# Mutating a nanobody against coiled-coil-helix-coiled-coil-helix domain-containing protein 7

The target is coiled-coil-helix-coiled-coil-helix domain-containing protein 7 from Ixodes.

Target sequence: MSPTDAGKSRTRAEKATSQELNNPCLKEQKLSLKCLDDNGYDKEKCTFFFVNYNVCQKFWLSIMKERKGLGIEPALPPPEEREGIKKDRLYKAQKS

Starting nanobody, numbered sequentially rather than by an antibody scheme: QVQLQESGGGLVQAGGSLRLTCALSERISGNWALGWFRQPPGKEREFVASLLLQFGPTHYTDSVKGRFTISRDNAENTLYLQMNSLKTEDTAVYYCAASPGFALIEPEEYAYWGQGTQVTVSS

Folding the sequences together gives this model.
Amino acid sequence: MSPTDAGKSRTRAEKATSQELNNPCLKEQKLSLKCLDDNGYDKEKCTFFFVNYNVCQKFWLSIMKERKGLGIEPALPPPEEREGIKKDRLYKAQKS
Amino acid sequence: QVQLQESGGGLVQAGGSLRLTCALSERISGNWALGWFRQPPGKEREFVASLLLQFGPTHYTDSVKGRFTISRDNAENTLYLQMNSLKTEDTAVYYCAASPGFALIEPEEYAYWGQGTQVTVSS
């Protein structure tokens, strides 16, 4: 029988939430959902948040694809590395 | 590297209008967030308005909705903030900000900043 359950131990000091681990755009998603809740689900009033969330998702998908191609694990960077990677990749892309 | 320069600030009476201009030193394309922030006297810099270059959607802090309009002139590579019905509470140094990719309302998310322009609204 696989011992996989031993790898699920989580403490407050050791972990981000499961959502933070798996969704690099969690803040952007939550803000888009809050906008819908605040505006009676009128999508046109929330276009700003949807576009921002979509750009976030495309950015991190491209990072994951690159890391998989290089054999880097995990493919999705852990939460504590994400801000640095975002800034490095976005600022680097604009310098040339 | 993109450089930002604000202009159009000044002294205006309550109820008046000003238009702020932010010139970007380079043409930009693709996904960018362009924004205005302000720093009232003795307070931290706070979000005012943002525009996403992709499709042009905008967002405003609640206190300026209906009074301020963010817009962009693609041909002139210029961002604007039209400020109407000004209140003394709008007194602040106003900053233009820009970031490639995606950014929301936090100043820390924006890569490039202007030096600011003073807006003073007298009663």

All structures and binding effects described here are computed, not measured.

## Design 1: Pro100 to Asn

With Pro100 to Asn, the predicted association of the binder with the target seems to hold. Pro100, in the binder's CDR3 loop, rests against the target's Leu90 and Gln94, which asparagine only grazes. Elsewhere, the binder's Glu109 gains a salt bridge to the target's Lys86, while its Phe102 loses a backbone hydrogen bond to that lysine. These changes may roughly cancel. The starting sequence remains the baseline.

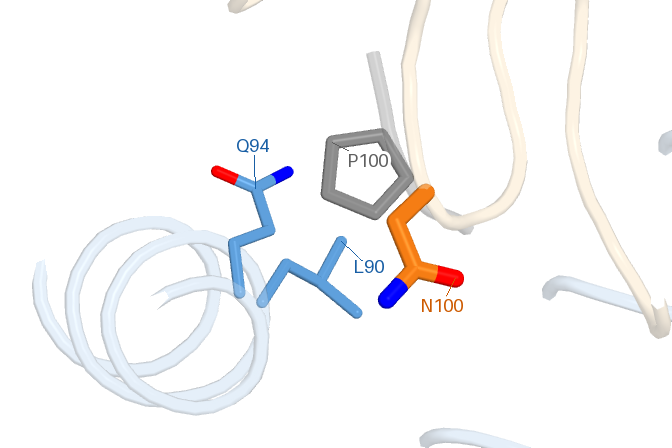
Pro100 to Asn beside the target's Leu90 and Gln94, with the old side chain in gray, the new one in orange and target residues in blue. In every panel, a dashed line is a polar contact in that particular model; the description keeps to bonds found in a majority of the models.

## Design 2: Phe102 to Tyr

Bearing the Phe102 to Tyr mutation, the binder is predicted to bind the target more strongly. This CDR3 ring lies against the target's Glu28, Val55, Cys56, Phe59 and Lys86, with a backbone hydrogen bond to Lys86. Tyrosine keeps all of this and adds a hydrogen bond to the target's Trp60. The likely lesson is that a hydroxyl pays off when it finds a partner without disturbing the ring's fit. Tyr102 joins the baseline.

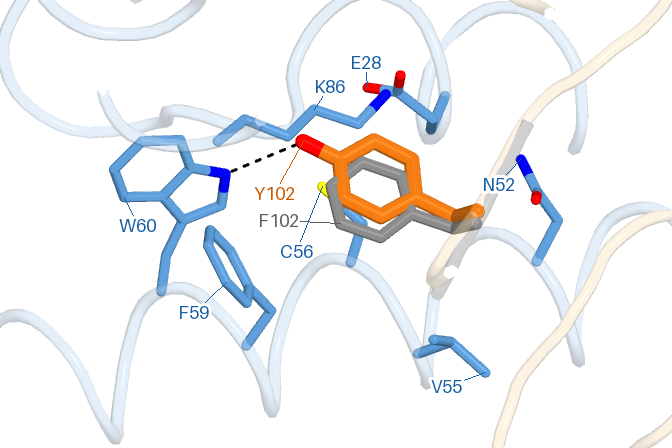
Phe102 to Tyr among the target's Glu28, Asn52, Val55, Cys56, Phe59, Trp60 and Lys86.

## Design 3: Ala111 to Trp

Following Ala111 to Trp, the modelled complex is more stable. Alanine at this CDR3 position reaches only the target's Tyr91, whereas tryptophan also spreads across Lys87 and Leu90. The binder's neighboring Tyr112 gains a hydrogen bond to the target's Gln94 as well. The broad indole ring probably helps by covering nonpolar surface that a methyl group leaves exposed. Trp111 is carried forward with Tyr102.

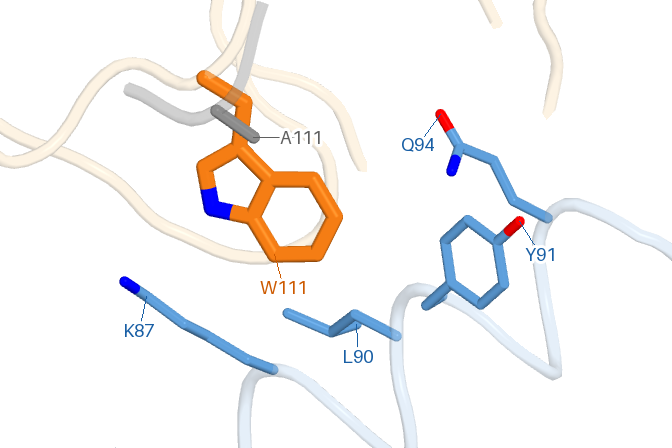
Ala111 to Trp near the target's Lys87, Leu90, Tyr91 and Gln94.

## Design 4: Pro100 to Ile

The Pro100 to Ile variant is predicted to bind the target far worse. In the current baseline, proline contacts the target's Leu90. Isoleucine touches both Leu90 and Gln94, and the binder's Leu104 picks up the target's Lys27. However, the binder's Trp111 leaves the target's Tyr91, and its Tyr112 loses the hydrogen bond to Gln94.

Since asparagine is tolerated in the earlier background, the proline ring itself may not be essential. More plausibly, the branched isoleucine crowds the end of CDR3. The baseline keeps Pro100.

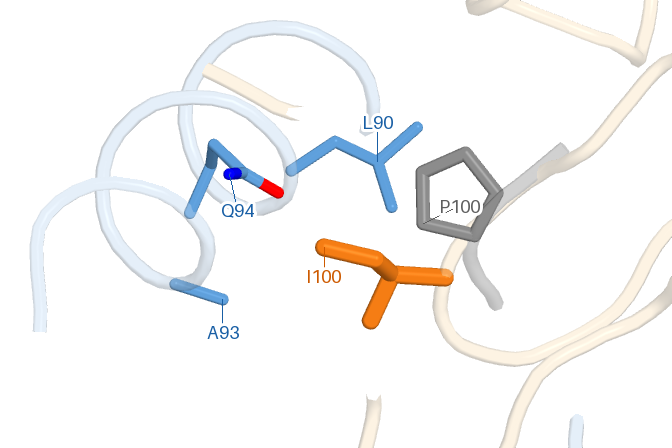
Pro100 to Ile beside the target's Leu90, Ala93 and Gln94.

## Design 5: Pro57 to Ser

The model suggests that Pro57 to Ser leaves affinity for the target lower than before. In the binder's CDR2, proline sits against the target's Thr47, Phe48 and Val51, while serine retains only Phe48. A small polar side chain seems a poor replacement for a nonpolar ring on this largely hydrophobic patch, and it may also loosen the loop. Pro57 stays.

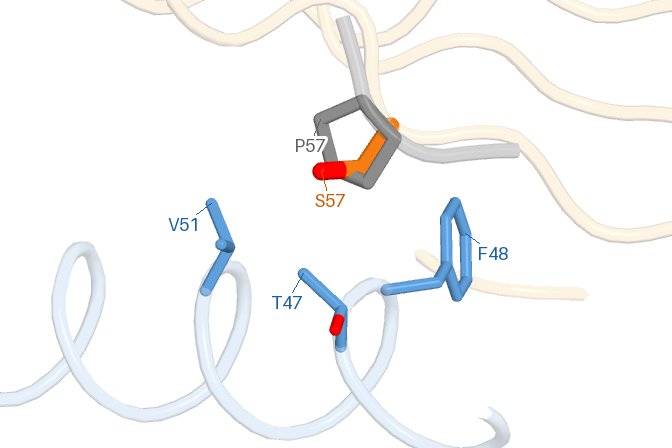
Pro57 to Ser next to the target's Thr47, Phe48 and Val51.

## Design 6: Ser50 to Asp

Comparing Ser50 to Asp with the baseline, predicted binding favors the baseline by a wide margin. Either residue at this CDR2 position touches the target's Phe48, but CDR3 suffers with aspartate. The binder's Tyr102 loses its backbone hydrogen bond to the target's Lys86, and Leu104 loses the target's Phe49 and Asn52. A larger, charged group may be hard to accommodate against the phenyl ring, with consequences for the adjacent loop. The mutation is dropped.

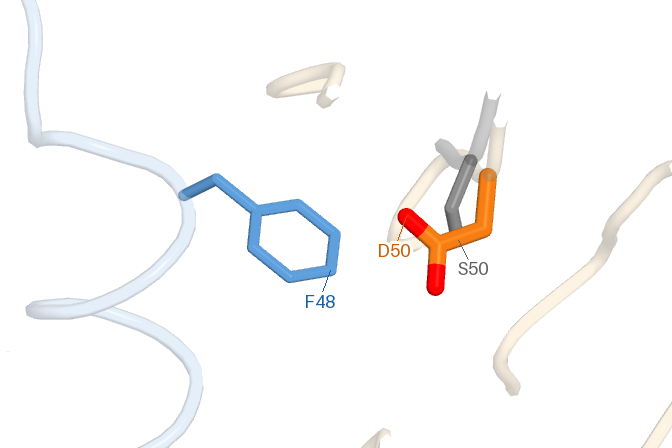
Ser50 to Asp beside the target's Phe48.

## Design 7: Leu104 to Asn

With Leu104 to Asn, the computed association seems to improve. Leucine, in CDR3, touches the target's Glu28, Leu31, Phe48, Phe49 and Asn52. Asparagine keeps only Leu31 and Asn52, but forms a hydrogen bond with the latter. Meanwhile, the binder's Tyr102 comes into contact with Asn52, and its Ile105 takes over the contact with Phe49.

A polar amide may suit the surroundings of the target's Asn52 better than a hydrocarbon, particularly when a neighbor covers the nearby aromatic surface. Asn104 joins Tyr102 and Trp111 in the baseline.

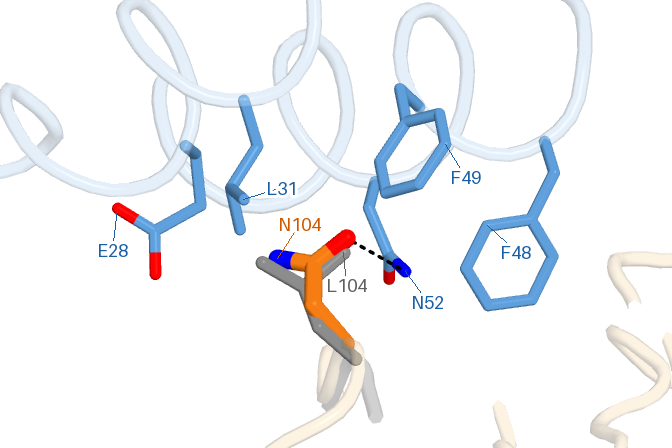
Leu104 to Asn among the target's Glu28, Leu31, Phe48, Phe49 and Asn52.

## Design 8: Asn31 to Val

Bearing the Asn31 to Val mutation, the binder is expected to bind with about the same strength. Both side chains touch the target's Val55 from CDR1, and no other contact changes. Making this position hydrophobic apparently buries too little extra surface to matter. The baseline retains Asn31.

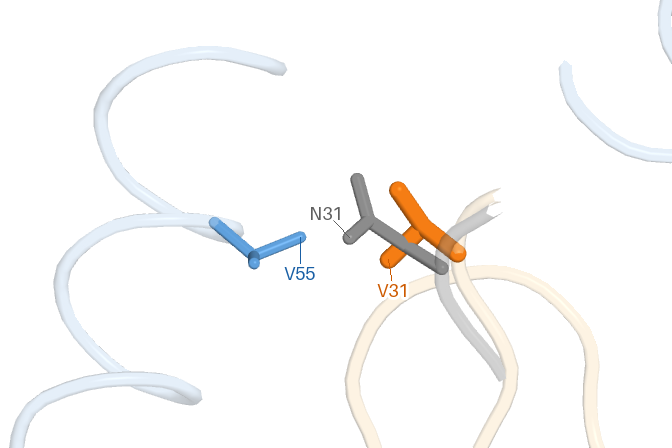
Asn31 to Val beside the target's Val55.

## Design 9: Leu52 to Tyr

Following Leu52 to Tyr, the predicted complex is much less stable. The binder's Leu52, in CDR2, fits against the target's Phe48, Val51 and Asn52. Tyrosine keeps these contacts and adds a hydrogen bond to Asn52, while the binder's Glu106 gains a salt bridge to the target's Lys27.

Yet CDR3 loses its hold on the target's Asn52: the Tyr102 contact, the Ala103 backbone hydrogen bond and the Asn104 hydrogen bond all disappear. The larger ring seems to win its own bond by displacing an existing network. Leu52 stays.

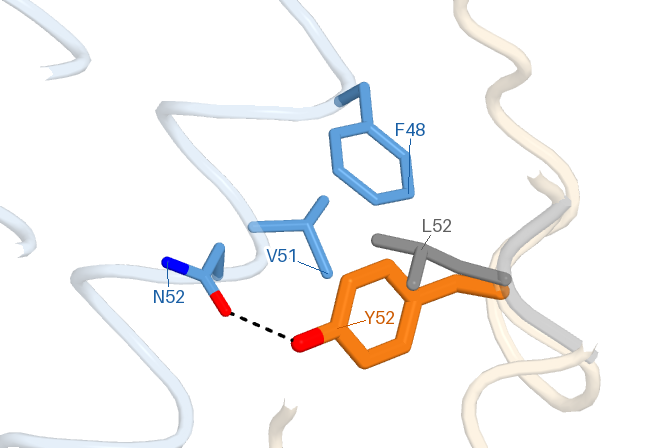
Leu52 to Tyr against the target's Phe48, Val51 and Asn52.

## Design 10: Glu109 to Asn

The Glu109 to Asn variant binds the target worse in the prediction. This CDR3 glutamate forms a salt bridge with the target's Lys27, although it also lies near the negatively charged Glu28. The shorter, neutral asparagine makes no lasting contact with the target, and the binder's Tyr102 slips away from the target's Asn52. The attraction to Lys27 appears to be worth more than relief from the repulsion. Glu109 is kept.

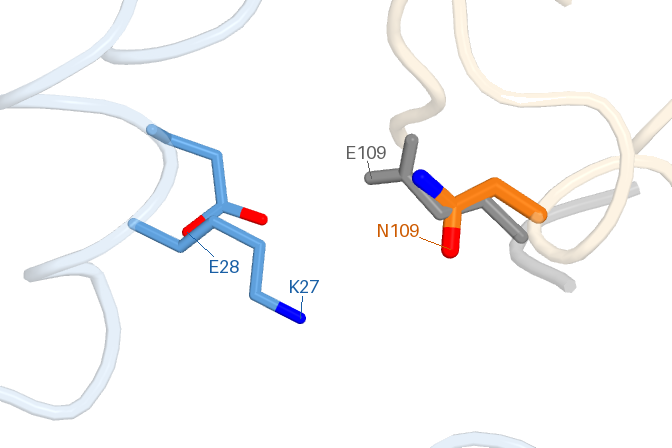
Glu109 to Asn near the target's Lys27 and Glu28.

## Design 11: Tyr102 to Gln

The model suggests that Tyr102 to Gln lowers affinity. Glutamine still reaches the target's Glu28, Asn52, Val55 and Cys56, but loses contact with Phe59 and Lys86, along with the hydrogen bond to Trp60 and the backbone bond to Lys86. Taken with the phenylanine comparison, this suggests that the site rewards an aromatic ring with a polar tip, and that polarity alone is not enough. Tyr102 remains in the baseline.

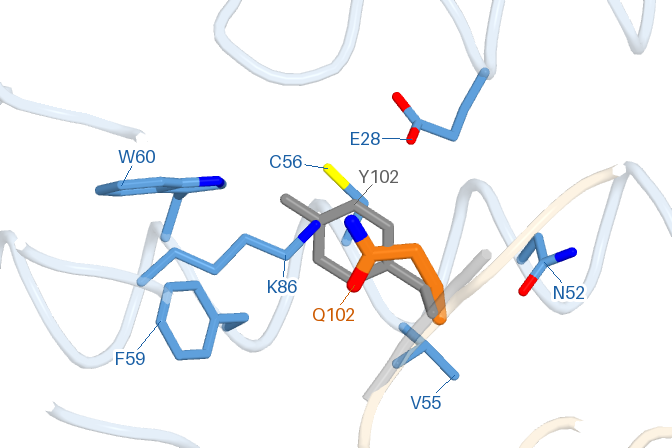
Tyr102 to Gln among the target's Glu28, Asn52, Val55, Cys56, Phe59, Trp60 and Lys86.

## Design 12: Asn104 to Gln

Between Asn104 to Gln and the baseline, predicted binding is roughly a tie. The longer glutamine keeps the target's Leu31 and Asn52 and reaches Glu28 and Phe48, but lacks the hydrogen bond to Asn52. The binder's Ile105 gains contact with Leu31, while Tyr102 loses Asn52. That particular hydrogen bond therefore seems dispensable, perhaps because wider contact compensates. Asn104 stays.

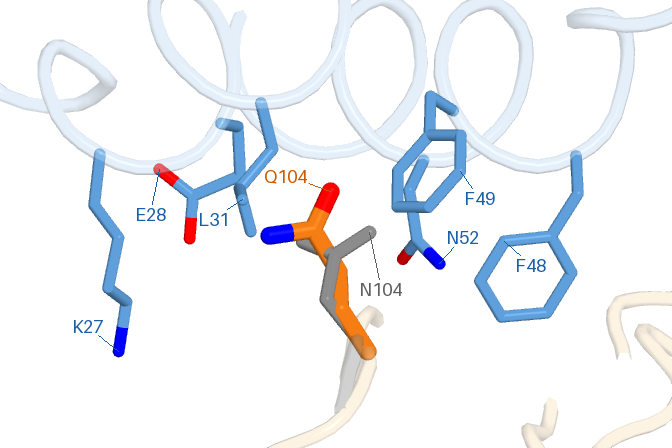
Asn104 to Gln near the target's Lys27, Glu28, Leu31, Phe48, Phe49 and Asn52.

## Design 13: Ala103 to Leu

With Ala103 to Leu, the modelled association seems to deteriorate. This CDR3 residue hydrogen-bonds to the target's Asn52 through its backbone, and leucine preserves that bond without adding contacts of its own. Its neighbors shift, however. The binder's Tyr102 gains contact with the target's Trp60 but leaves Asn52, Asn104 loses its hydrogen bond, and Glu109 swaps its salt bridge from Lys27 to Lys86. The extra bulk probably unsettles the loop for little return, so Ala103 is retained.

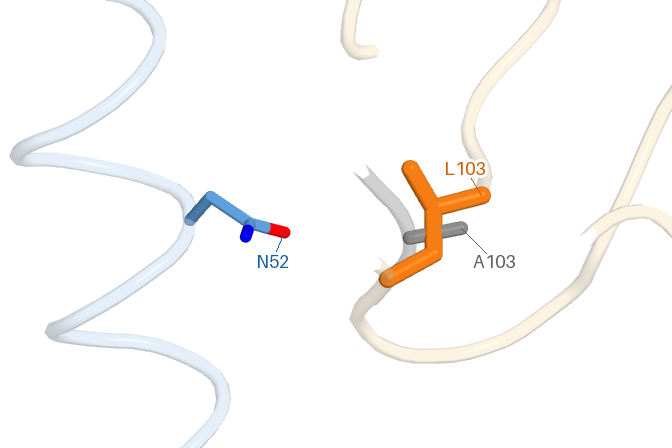
Ala103 to Leu beside the target's Asn52.

## Design 14: Leu51 to Tyr

Bearing the Leu51 to Tyr mutation, the binder has essentially unchanged predicted affinity. Leucine and tyrosine alike only brush the target's Phe48. Although it lies between CDR2 residues that do engage the target, this side chain probably points away from the interface. The baseline is unchanged.

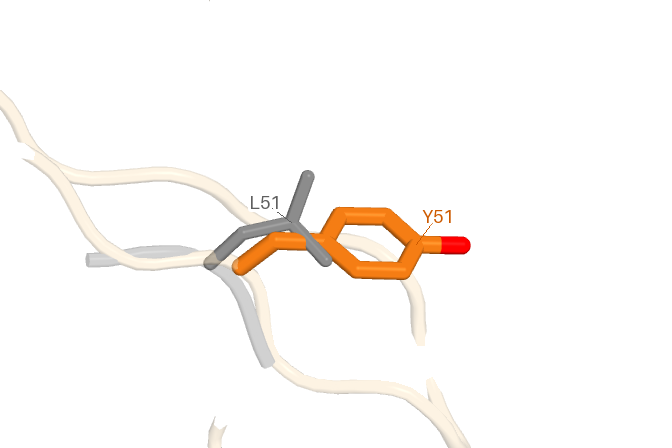
Leu51 to Tyr, with no target residue close enough to be drawn.

## Design 15: Asn104 to Val

Following Asn104 to Val, the computed complex is less stable. Valine touches the target's Leu31, Phe48, Phe49 and Asn52, but its side chain cannot form a hydrogen bond. The binder's Tyr102 loses the target's Asn52 and Ile105 loses Phe49, although Gln54 gains contact with the target's Val51.

Both amides tried at position 104 fare better than leucine or valine. This points to a preference for polar character, even though the nonpolar side chains make plenty of contact. Asn104 stays.

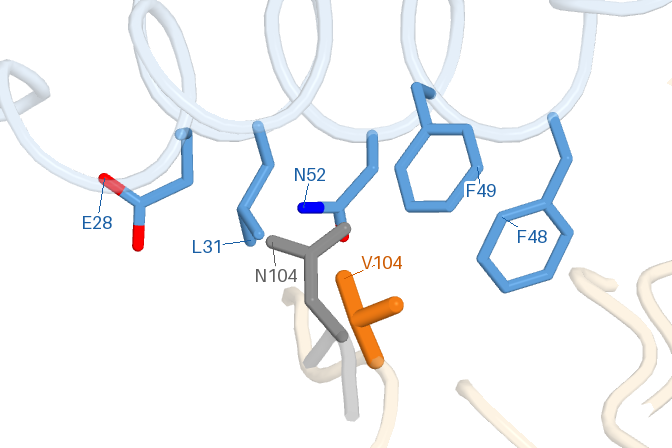
Asn104 to Val among the target's Glu28, Leu31, Phe48, Phe49 and Asn52.

## Design 16: Ser50 to Tyr

The Ser50 to Tyr variant is predicted to bind far worse. Like serine, tyrosine touches the target's Phe48, and the binder's Phe55 gains contact with the target's Val55. In CDR3, however, Tyr102 loses the target's Asn52, and Asn104 loses both its contact with Leu31 and its hydrogen bond to Asn52. Aspartate and tyrosine differ chemically, yet both disrupt this loop, which suggests that position 50 has little room beyond serine. The mutation is dropped.

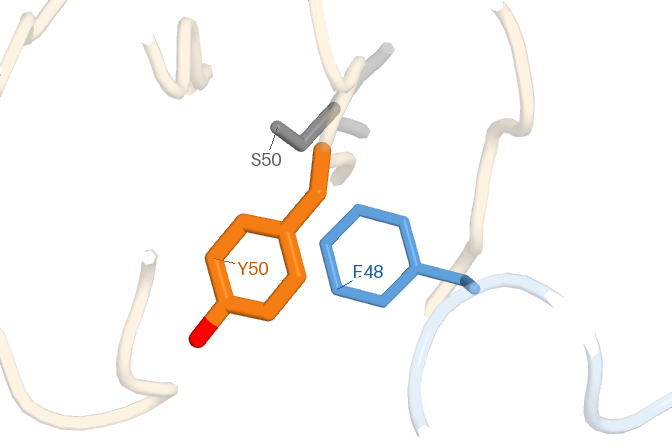
Ser50 to Tyr beside the target's Phe48.

## The final design

The best design combines Phe102 to Tyr, Ala111 to Trp and Leu104 to Asn, all in CDR3. It is predicted to bind far better than the starting nanobody, and its interface is modelled with confidence.

Final sequence: QVQLQESGGGLVQAGGSLRLTCALSERISGNWALGWFRQPPGKEREFVASLLLQFGPTHYTDSVKGRFTISRDNAENTLYLQMNSLKTEDTAVYYCAASPGYANIEPEEYWYWGQGTQVTVSS

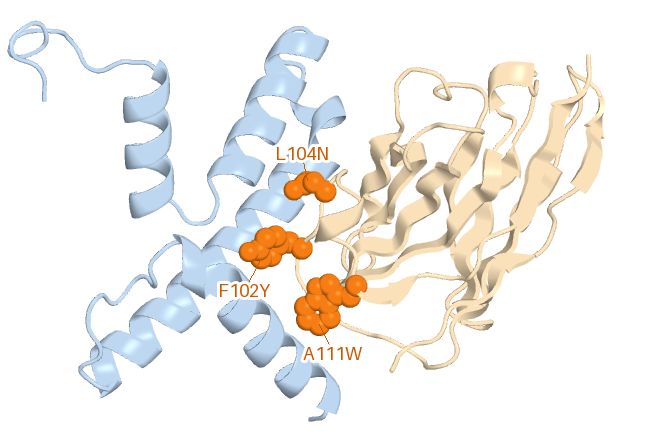
The final complex, with the target in pale blue, the binder in pale orange and the side chains that differ from the start as orange spheres.

## What this target wants from a binder

The predictions favor a binder whose CDR3 carries much of the interface with the target's helices. Position 102 does best with tyrosine, whose ring meets the target's Val55, Cys56 and Phe59 while it hydrogen-bonds to Trp60. Position 111 benefits from a large aromatic across the target's Lys87, Leu90 and Tyr91. Beside the target's Asn52, the preference is for a small alanine at 103 and an amide at 104, while a glutamate at 109 pairs with the target's Lys27.

In CDR2, the predictions favor a small serine at 50, leucine at 52 and proline at 57, all around the target's Phe48. Binder positions 31 and 51 tolerate the mutations tried but offer no gain.

The changes to avoid are added bulk at binder positions 50, 52 and 103, a negative charge at 50, isoleucine at 100, nonpolar side chains at 104, and loss of the ring at 57 or 102 or the charge at 109. Across these predictions, a new contact is best judged together with what happens to its neighbors, especially those in CDR3.